Interviewer: Which surface of the target does this binder cover? The target is a bacterial protein, the HicB-like antitoxin of toxin-antitoxin system domain-containing protein, and the binder is a nanobody. Both are numbered sequentially along the chains shown.

Target sequence: MAEPFPYRIVIRWSDEDSSYIAEVPELPGCMADGPTPEAATKEAKKAAQLWIEVAKKEKREIPEPIDKRRYSGKFVVRVPPELHRELDFEAKSQKVSLNRLVTLKLAS

Starting nanobody: EVQLVESGGGVVQPGGSLRLSCVASRITFKIYMMAWYRQTPGNQRDWLATILRSGDSLYADSVKGRFTVSRDNAKNTVYLQMNSLRPEDTALYYCRDGTGDYWGQGTLVTVSS

Predicted structure:
């Protein structure tokens, strides 16, 4: 039975390499390629298994898959005071909370 | 399809040095990590060192400080510089591609007094 692969794989075409490049962002430096997106994905899973094998032998922390991490939905950012003022005015003019306005802008 | 060819093995006295090379037939060599292993008769292949695409390197405790892995992406080649060699370093040395599927045929290193 195939082992589940919990990490994200990001695929792009590379003109330089004439190949699809697959990267596993949670595992720094873990990349592979292939002539199709499917082949690149298959090779990236193999590269990830080897990456993790080496990390275990070096007793390095294995990054937790991002989809298994718990997120509260709360975080803090610092913005220029002028942007803060503009967002507040816009939220009031549109009759929405600042949180709602910012959420819409981040999701776009 | 990946082909890996190791070279540079030989006979050396304890305390000596040797530099192994592994040439890879992979046009996208630069994006893959590469690794060195060794094997003595009757045993599993032991991991020694890995070099990432960035050039950062990782080492098994048994060789840390004595062996150095490096790469030349223009030549599709990974190297293993072995210093302060000991009789227990006698083994068949293999390179392994970044997917884990492909091995070279190996190059023999013999360290004898």
């Amino acid at each position: 039975m195939a082992e589940p692969f919990p990490y994200r794989i990001v695929i792009r075409w590379s003109d330089e390499d004439s190949s699809y490049i697959a990267e596993v962002p949670e595992l720094p430096g873990c990349m592979a390629d292939g002539p199709t997106p499917e082949a690149a994905t298959k090779e990236a899973k193999k590269a990830a298994q080897l990456w993790i094998e080496v990390a275990k032998k070096e007793k390095r922390e294995i990054p937790e898959p991002i989809d298994k991490r718990r997120y509260s939905g709360k975080f803090v950012v610092r913005v220029p005071p002028e942007l803060h003022r503009e967002l507040d005015f816009e939220a009031k003019s549109q009759k929405v909370s600042l949180n709602r306005l910012v959420t819409l802008k981040l999701a776009s | 399809e990946v082909q890996l060819v190791e070279s540079g093995g030989g006979v050396v006295q304890p305390g000596g040095s040797l530099r192994l090379s592994c040439v890879a037939s992979r046009i996208t060599f630069k994006i893959y990590m590469m690794a060195w292993y060794r094997q003595t008769p009757g045993n599993q292949r032991d991991w020694l060192a890995t070099i990432l695409r960035s050039g950062d390197s990782l080492y098994a405790d048994s060789v840390k400080g004595r062996f150095t892995v490096s790469r030349d992406n223009a030549k599709n080649t990974v190297y293993l510089q072995m210093n302060s060699l000991r009789p227990e370093d006698t083994a068949l040395y293999y390179c392994r591609d970044g997917t884990g599927d492909y091995w070279g045929q190996g190059t023999l290193v013999t360290v004898s007094s």

Designer: It covers two neighboring areas. One is an edge of strand and loop: Glu16, Asp17, Ile21 and Met31 to Asp33 of the target. The other is a helical face running from the target's Glu43 to Glu58. The binder's CDR1 lies mostly on the first, with Lys30 pairing with the acids Glu16 and Asp17. CDR3 meets the helices, where Arg96 pairs with Glu53 and Asp101 with Lys46. CDR2 reaches both areas. The structures and the effects on binding are all computed, read from how a structure prediction model scores the interface; none is measured.

Interviewer: Start in CDR1 and CDR2. Does phenylalanine in place of Tyr32, together with glycine in place of Arg53, undermine what the running best already does well?

Designer: Yes, the prediction is far worse, and the starting design stays the running best. Tyr32 packs on the target's Ala32 and Asp33 and hydrogen-bonds to Asp33, both side chain and backbone. Arg53 packs on Gly29 and Met31. With both replaced, the model finds no placement it trusts. Phenylalanine keeps the ring but lacks the hydroxyl, which may matter, though the pair can't be separated here.

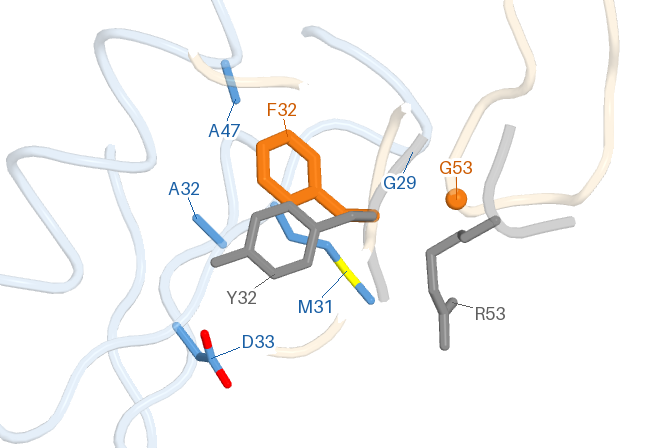
Phenylalanine in place of Tyr32 and glycine in place of Arg53, near the target's Gly29, Met31, Ala32 and Asp33; old side chains gray, new ones orange, target residues blue. These views use one predicted model apiece and draw its polar contacts as dashes; only those that persist from model to model count as bonds in the text.

Interviewer: What happens to predicted affinity with histidine in place of Tyr32, on its own?

Designer: It falls a long way, so the running best is unchanged. The contacts at stake are the same: packing on the target's Ala32 and Asp33, and hydrogen bonds to Asp33. None survives in a pose the model is sure of. Histidine is aromatic and polar but smaller than tyrosine, so it probably can't fill the same role.

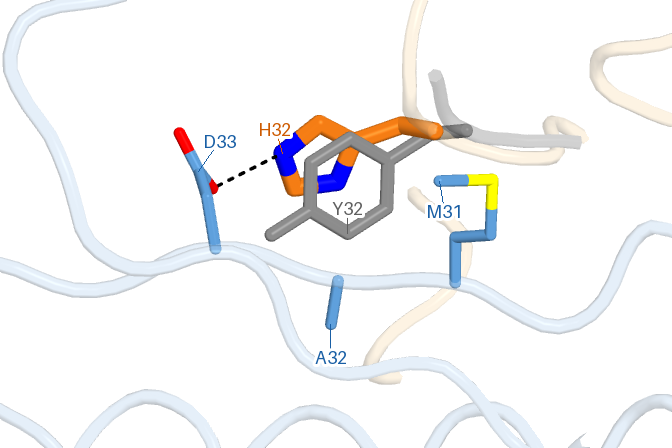
Histidine in place of Tyr32, with the target's Met31, Ala32 and Asp33.

Interviewer: Over to CDR3. Can methionine in place of Thr99 be regarded as beneficial for engaging the target?

Designer: No, it is predicted to be detrimental, though not among the heaviest losses, and it isn't carried forward. Thr99 packs on the target's Glu43 and Lys46 at the start of the helical face. The variant has no reliable pose in which to see what methionine does instead. Its longer side chain may simply be too big for the spot.

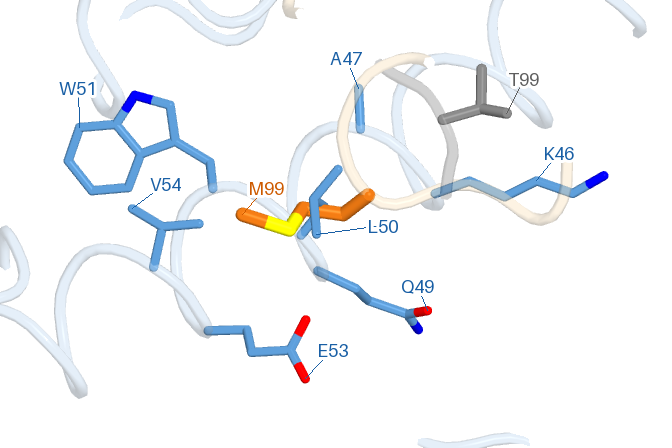
Methionine in place of Thr99, laid onto the earlier design's pose, with the target's Lys46, Leu50 and Glu53 among the residues drawn.

Interviewer: Now two at once: serine in place of Ile31 and asparagine in place of Asp101. Harmful or helpful?

Designer: Harmful, apparently, and severely; the starting design remains the running best. Ile31 packs on the target's Ile21, Met31, Ala32 and Asp33. Asp101 forms a salt bridge with Lys46, despite sitting close to the like-charged Glu43. The model can't place this variant with confidence. Serine gives up greasy bulk and asparagine gives up charge, and either loss could contribute.

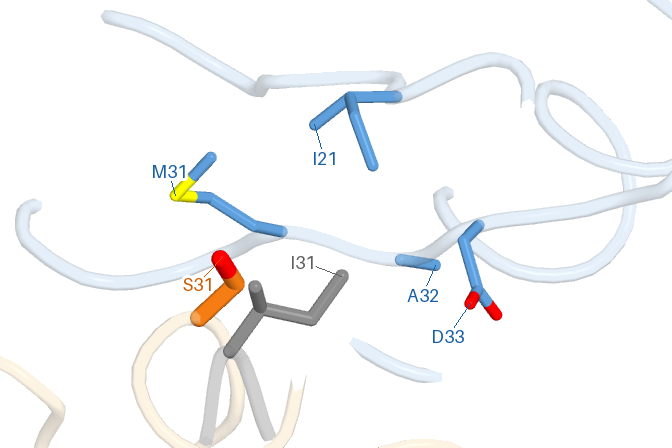
Serine in place of Ile31, with the target's Ile21, Met31, Ala32 and Asp33.

Interviewer: Does alanine in place of Thr28 undermine what the running best does well?

Designer: Yes, by a large margin in the prediction, and it is dropped. Thr28, in CDR1, packs on the target's Asp17 and Asp33 and hydrogen-bonds to Asp33. No dependable pose remains with alanine. Alanine has no hydroxyl, so it can't make that side-chain hydrogen bond, which is the likeliest reason.

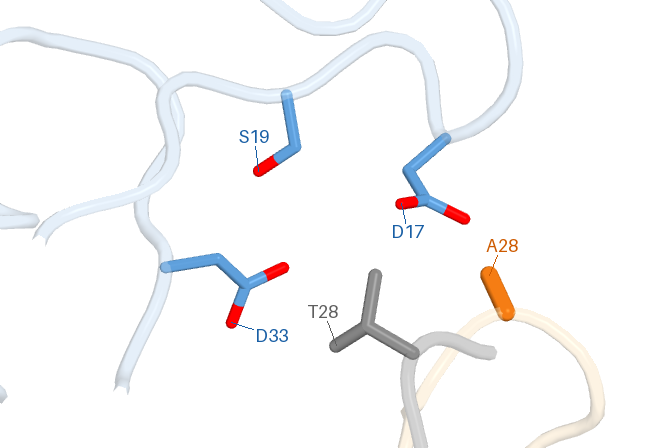
Alanine in place of Thr28, laid onto the earlier design's pose, with the target's Asp17, Ser19 and Asp33.

Interviewer: Back to CDR3. How does predicted affinity change with serine in place of Thr99?

Designer: It drops sharply, and the running best stands. Threonine's packing on the target's Glu43 and Lys46 is no longer seen in any pose the model trusts. Serine keeps the hydroxyl but loses a methyl group, so that small piece of bulk may be doing useful work.

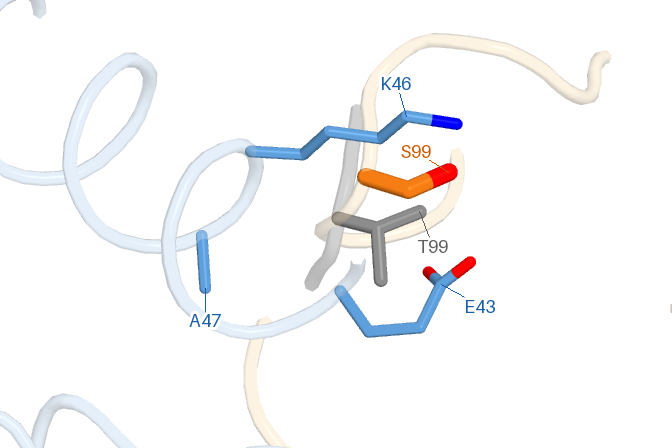
Serine in place of Thr99, with the target's Glu43, Lys46 and Ala47.

Interviewer: Is methionine in place of Tyr32, combined with proline in place of Asp97, beneficial for engagement?

Designer: No, it is predicted to be strongly detrimental, and neither replacement is kept. Tyr32 again stands to lose its packing on the target's Ala32 and its hydrogen bonds to Asp33. Asp97, in CDR3, only grazes Leu50. The interface can't be modelled confidently. Methionine offers bulk without a hydroxyl or a ring, but proline could also disturb its loop, so the blame can't be assigned.

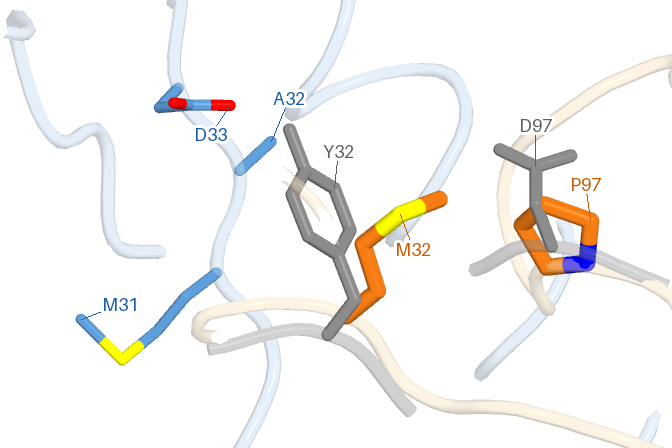
Methionine in place of Tyr32 and proline in place of Asp97, laid onto the earlier design's pose, with the target's Met31, Ala32 and Asp33.

Interviewer: Arginine in place of Lys30, then, one positive charge for another. Harmful or helpful?

Designer: Helpful, apparently: the variant is predicted to be better and becomes the running best. Lys30 forms salt bridges with the target's Glu16 and Asp17, and Arg30 forms the same two. Elsewhere, Leu58 stops packing on Val54. The contacts therefore don't explain the gain. Arginine's wider charged group may suit a pair of acids better, but that is only an inference.

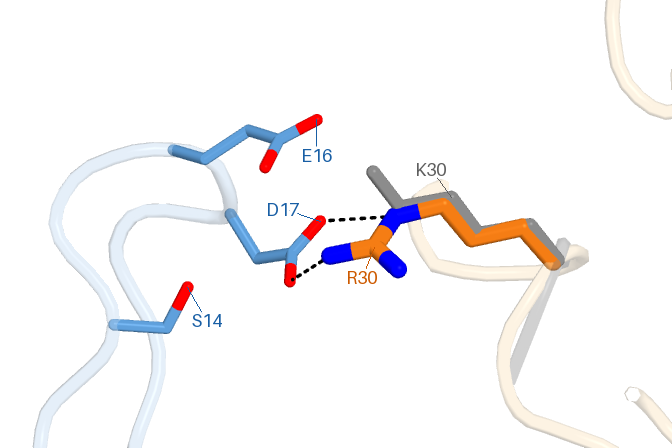
Arginine in place of Lys30, with the target's Ser14, Glu16 and Asp17.

Interviewer: With Arg30 in place, does leucine in place of Asp101 undermine the running best?

Designer: Yes, the prediction is far worse, and the Arg30 design is retained. Asp101 packs on the target's Lys46 and forms a salt bridge with it. With leucine, the model has no firm pose. Leucine can't pair with a lysine's charge, and that probably outweighs any relief from moving a negative charge away from Glu43.

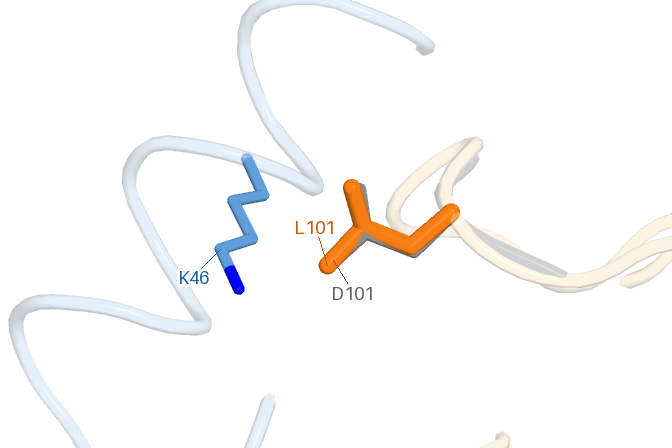
Leucine in place of Asp101, laid onto the earlier design's pose, with the target's Lys46.

Interviewer: What does phenylalanine in place of Met33 do to predicted affinity?

Designer: It lowers it, so Met33 stays. The new side chain still packs on the target's Leu50 and Trp51, as methionine does. The losses appear around it: Thr28 no longer packs on Asp33, and Trp47 no longer packs on Lys57. A rigid ring may fit less easily here than flexible methionine, shifting its neighbors slightly.

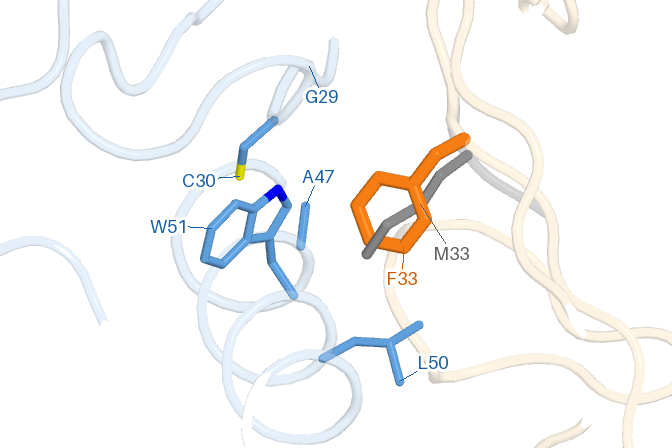
Phenylalanine in place of Met33, with the target's Gly29, Ala47, Leu50 and Trp51 among the residues drawn.

Interviewer: Can serine in place of Thr28 be regarded as beneficial?

Designer: No, it is predicted to be detrimental, and the running best doesn't change. Serine keeps the hydrogen bond to the target's Asp33 and the packing on Asp17, but not the packing on Asp33. The missing methyl group is the plain difference, so threonine seems to contribute through both its hydroxyl and its bulk.

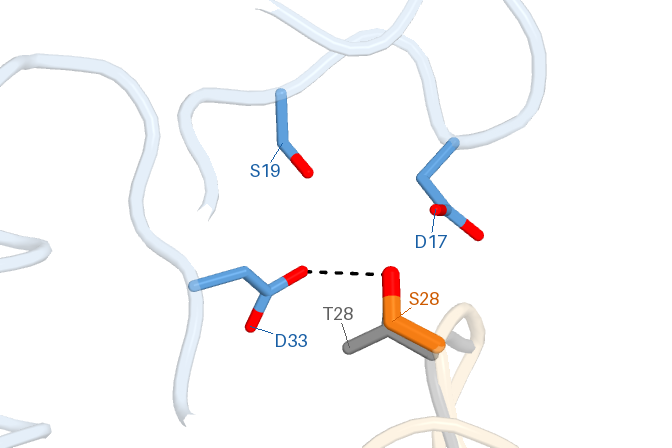
Serine in place of Thr28, with the target's Asp17, Ser19 and Asp33.

Interviewer: Another pair: serine in place of Ile31 and valine in place of Thr99. Is that harmful or helpful?

Designer: Harmful, apparently, and badly so; both are discarded. In the running best, Ile31 packs on the target's Met31, Ala32 and Asp33, while Thr99 packs on Lys46. Neither contact can be traced in a trustworthy pose. Serine removes greasy bulk and valine removes a hydroxyl, but the result doesn't show which matters more.

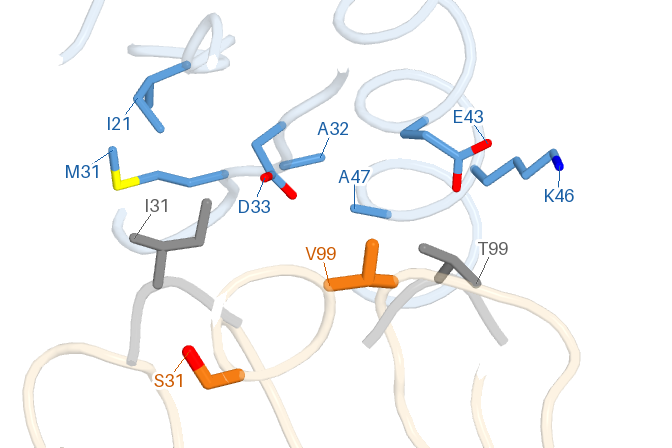
Valine in place of Thr99 and serine in place of Ile31, laid onto the earlier design's pose, with the target's Met31, Ala32, Asp33 and Lys46 among the residues drawn.

Interviewer: Does valine in place of Tyr32 undermine what the running best does well?

Designer: Yes, heavily, according to the prediction, and Tyr32 is kept. Its packing on the target's Ala32 and Asp33 and its hydrogen bonds to Asp33 have no confident replacement. Valine is small and has neither ring nor hydroxyl, so it probably leaves much of that role unfilled.

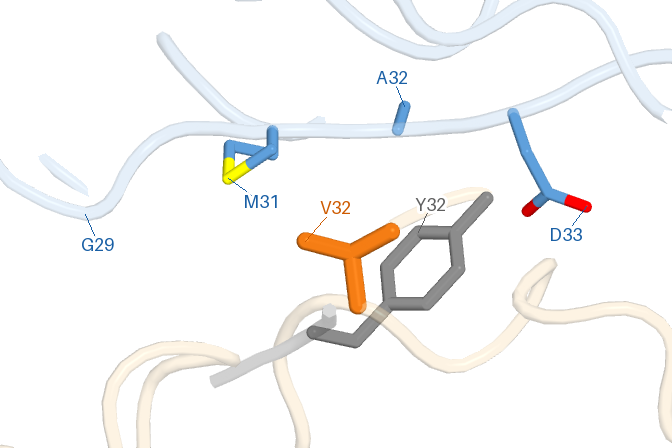
Valine in place of Tyr32, with the target's Gly29, Met31, Ala32 and Asp33.

Interviewer: Describe the change in predicted affinity with methionine in place of Ile31.

Designer: It falls, and isoleucine remains. Here the model does show new contacts: methionine packs on the target's Asp17 and Ile21, whereas isoleucine packs on Met31, Ala32 and Asp33. Both side chains are greasy, so shape is the likelier issue, with the longer, more flexible one settling elsewhere.

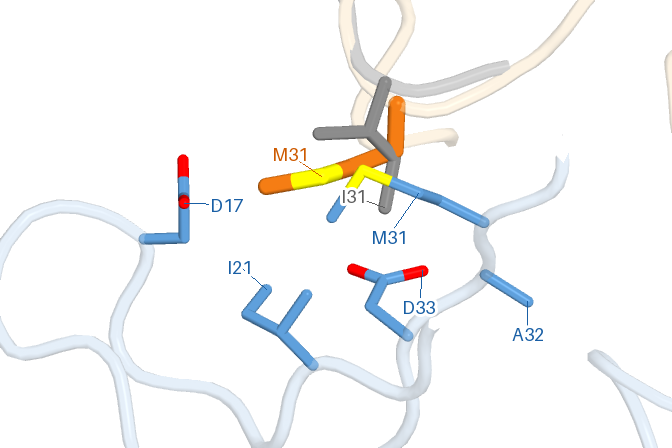
Methionine in place of Ile31, with the target's Asp17, Ile21, Met31, Ala32 and Asp33.

Interviewer: In CDR2, is glutamine in place of Arg53 beneficial for engagement?

Designer: Yes, it is predicted to be beneficial, and it joins Arg30 in the running best. Gln53 packs on the target's Gly29 and Met31, just as Arg53 does. Nearby, Met33 gains packing on Ala47, and Leu58 packs on Val54 again. Arg53 has no salt bridge to lose, so its charge may have been of little use here.

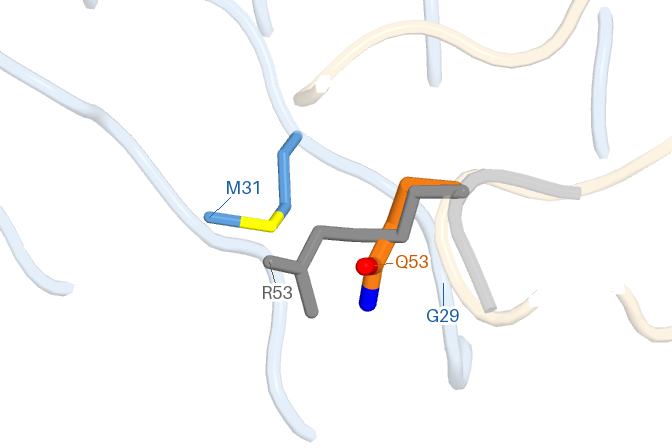
Glutamine in place of Arg53, with the target's Gly29 and Met31.

Interviewer: And proline in place of Tyr32, harmful or helpful?

Designer: Harmful, apparently, by a wide margin, so the design with Arg30 and Gln53 stands. Tyrosine's packing on the target's Ala32 and Asp33 and its hydrogen bonds to Asp33 are again at stake, and the model offers no secure pose. Proline lacks the ring and hydroxyl and also stiffens the backbone, any of which could hurt.

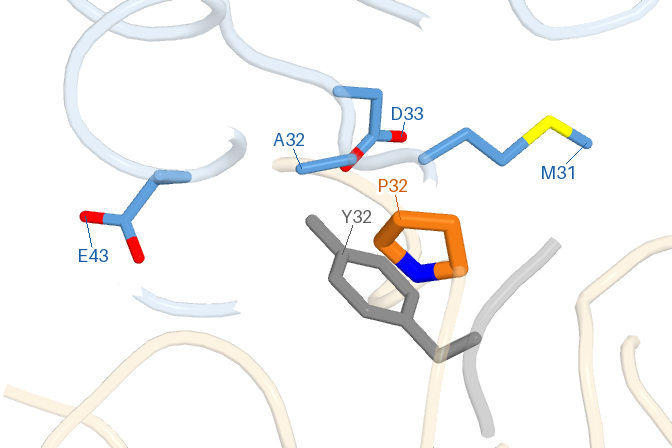
Proline in place of Tyr32, with the target's Met31, Ala32, Asp33 and Glu43.

Interviewer: Consider serine in place of Thr50 with threonine in place of Leu58, both in CDR2. Does the pair undermine the running best?

Designer: No, it builds on it: the prediction improves, and both replacements are carried forward. Ser50 stays at the fringe of the target's Val54, as Thr50 was. Thr58 keeps packing on Glu58 but gives up Val54 and Arg60. Elsewhere, Tyr37 gains a hydrogen bond to Glu53, and Arg96 gains a salt bridge with Glu53 and packing on Leu50. Against that, Met33 loses Ala47 and Trp51, and Tyr59 loses a backbone hydrogen bond to Glu58. Smaller side chains may let the binder settle closer to Glu53, but the two can't be credited separately.

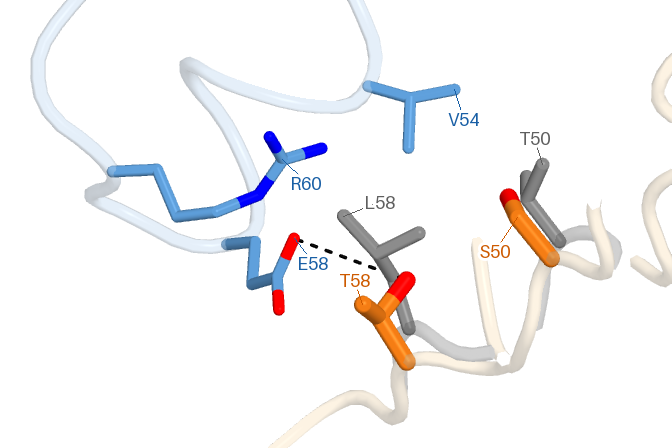
Threonine in place of Leu58 and serine in place of Thr50, with the target's Val54, Glu58 and Arg60.

Interviewer: Where does that leave the design?

Designer: This last variant is the overall best, predicted to be far better than the start. It carries Arg30, Ser50, Gln53 and Thr58.

Final nanobody: EVQLVESGGGVVQPGGSLRLSCVASRITFRIYMMAWYRQTPGNQRDWLASILQSGDSTYADSVKGRFTVSRDNAKNTVYLQMNSLRPEDTALYYCRDGTGDYWGQGTLVTVSS

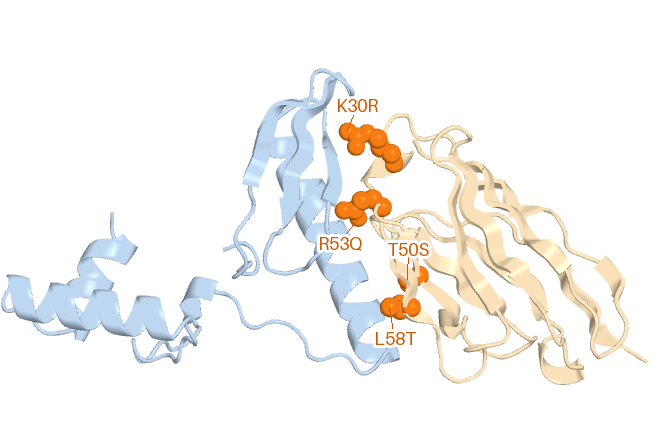
The whole final complex, target pale blue and nanobody pale orange, with the side chains that differ from the start as orange spheres.

Interviewer: What does this target want from a binder?

Designer: The predictions favor keeping CDR1 closely matched to the strand edge. Position 32 wants tyrosine: every replacement tried there fares far worse, although two came with a second change. Position 28 wants threonine, with both hydroxyl and methyl. Position 31 favors isoleucine over methionine; serine was tried only in company, so its own cost is unknown. Position 33 prefers methionine to phenylalanine. At position 30, a positive charge faces the target's Glu16 and Asp17, and arginine is favored over lysine.

On the helical face, position 101 wants a negative charge for the target's Lys46; leucine fails there alone, asparagine only in a pair. Position 99 favors threonine over both smaller serine and longer methionine, while valine remains unresolved. Arg96 pairs with Glu53 in the final model, but no replacement tests it.

CDR2 is more forgiving. Neutral glutamine is favored over arginine at position 53, and small polar side chains at 50 and 58 help as a pair. What to avoid, then, is trimming or swapping the CDR1 side chains around the target's Asp33, or removing the charge that meets Lys46.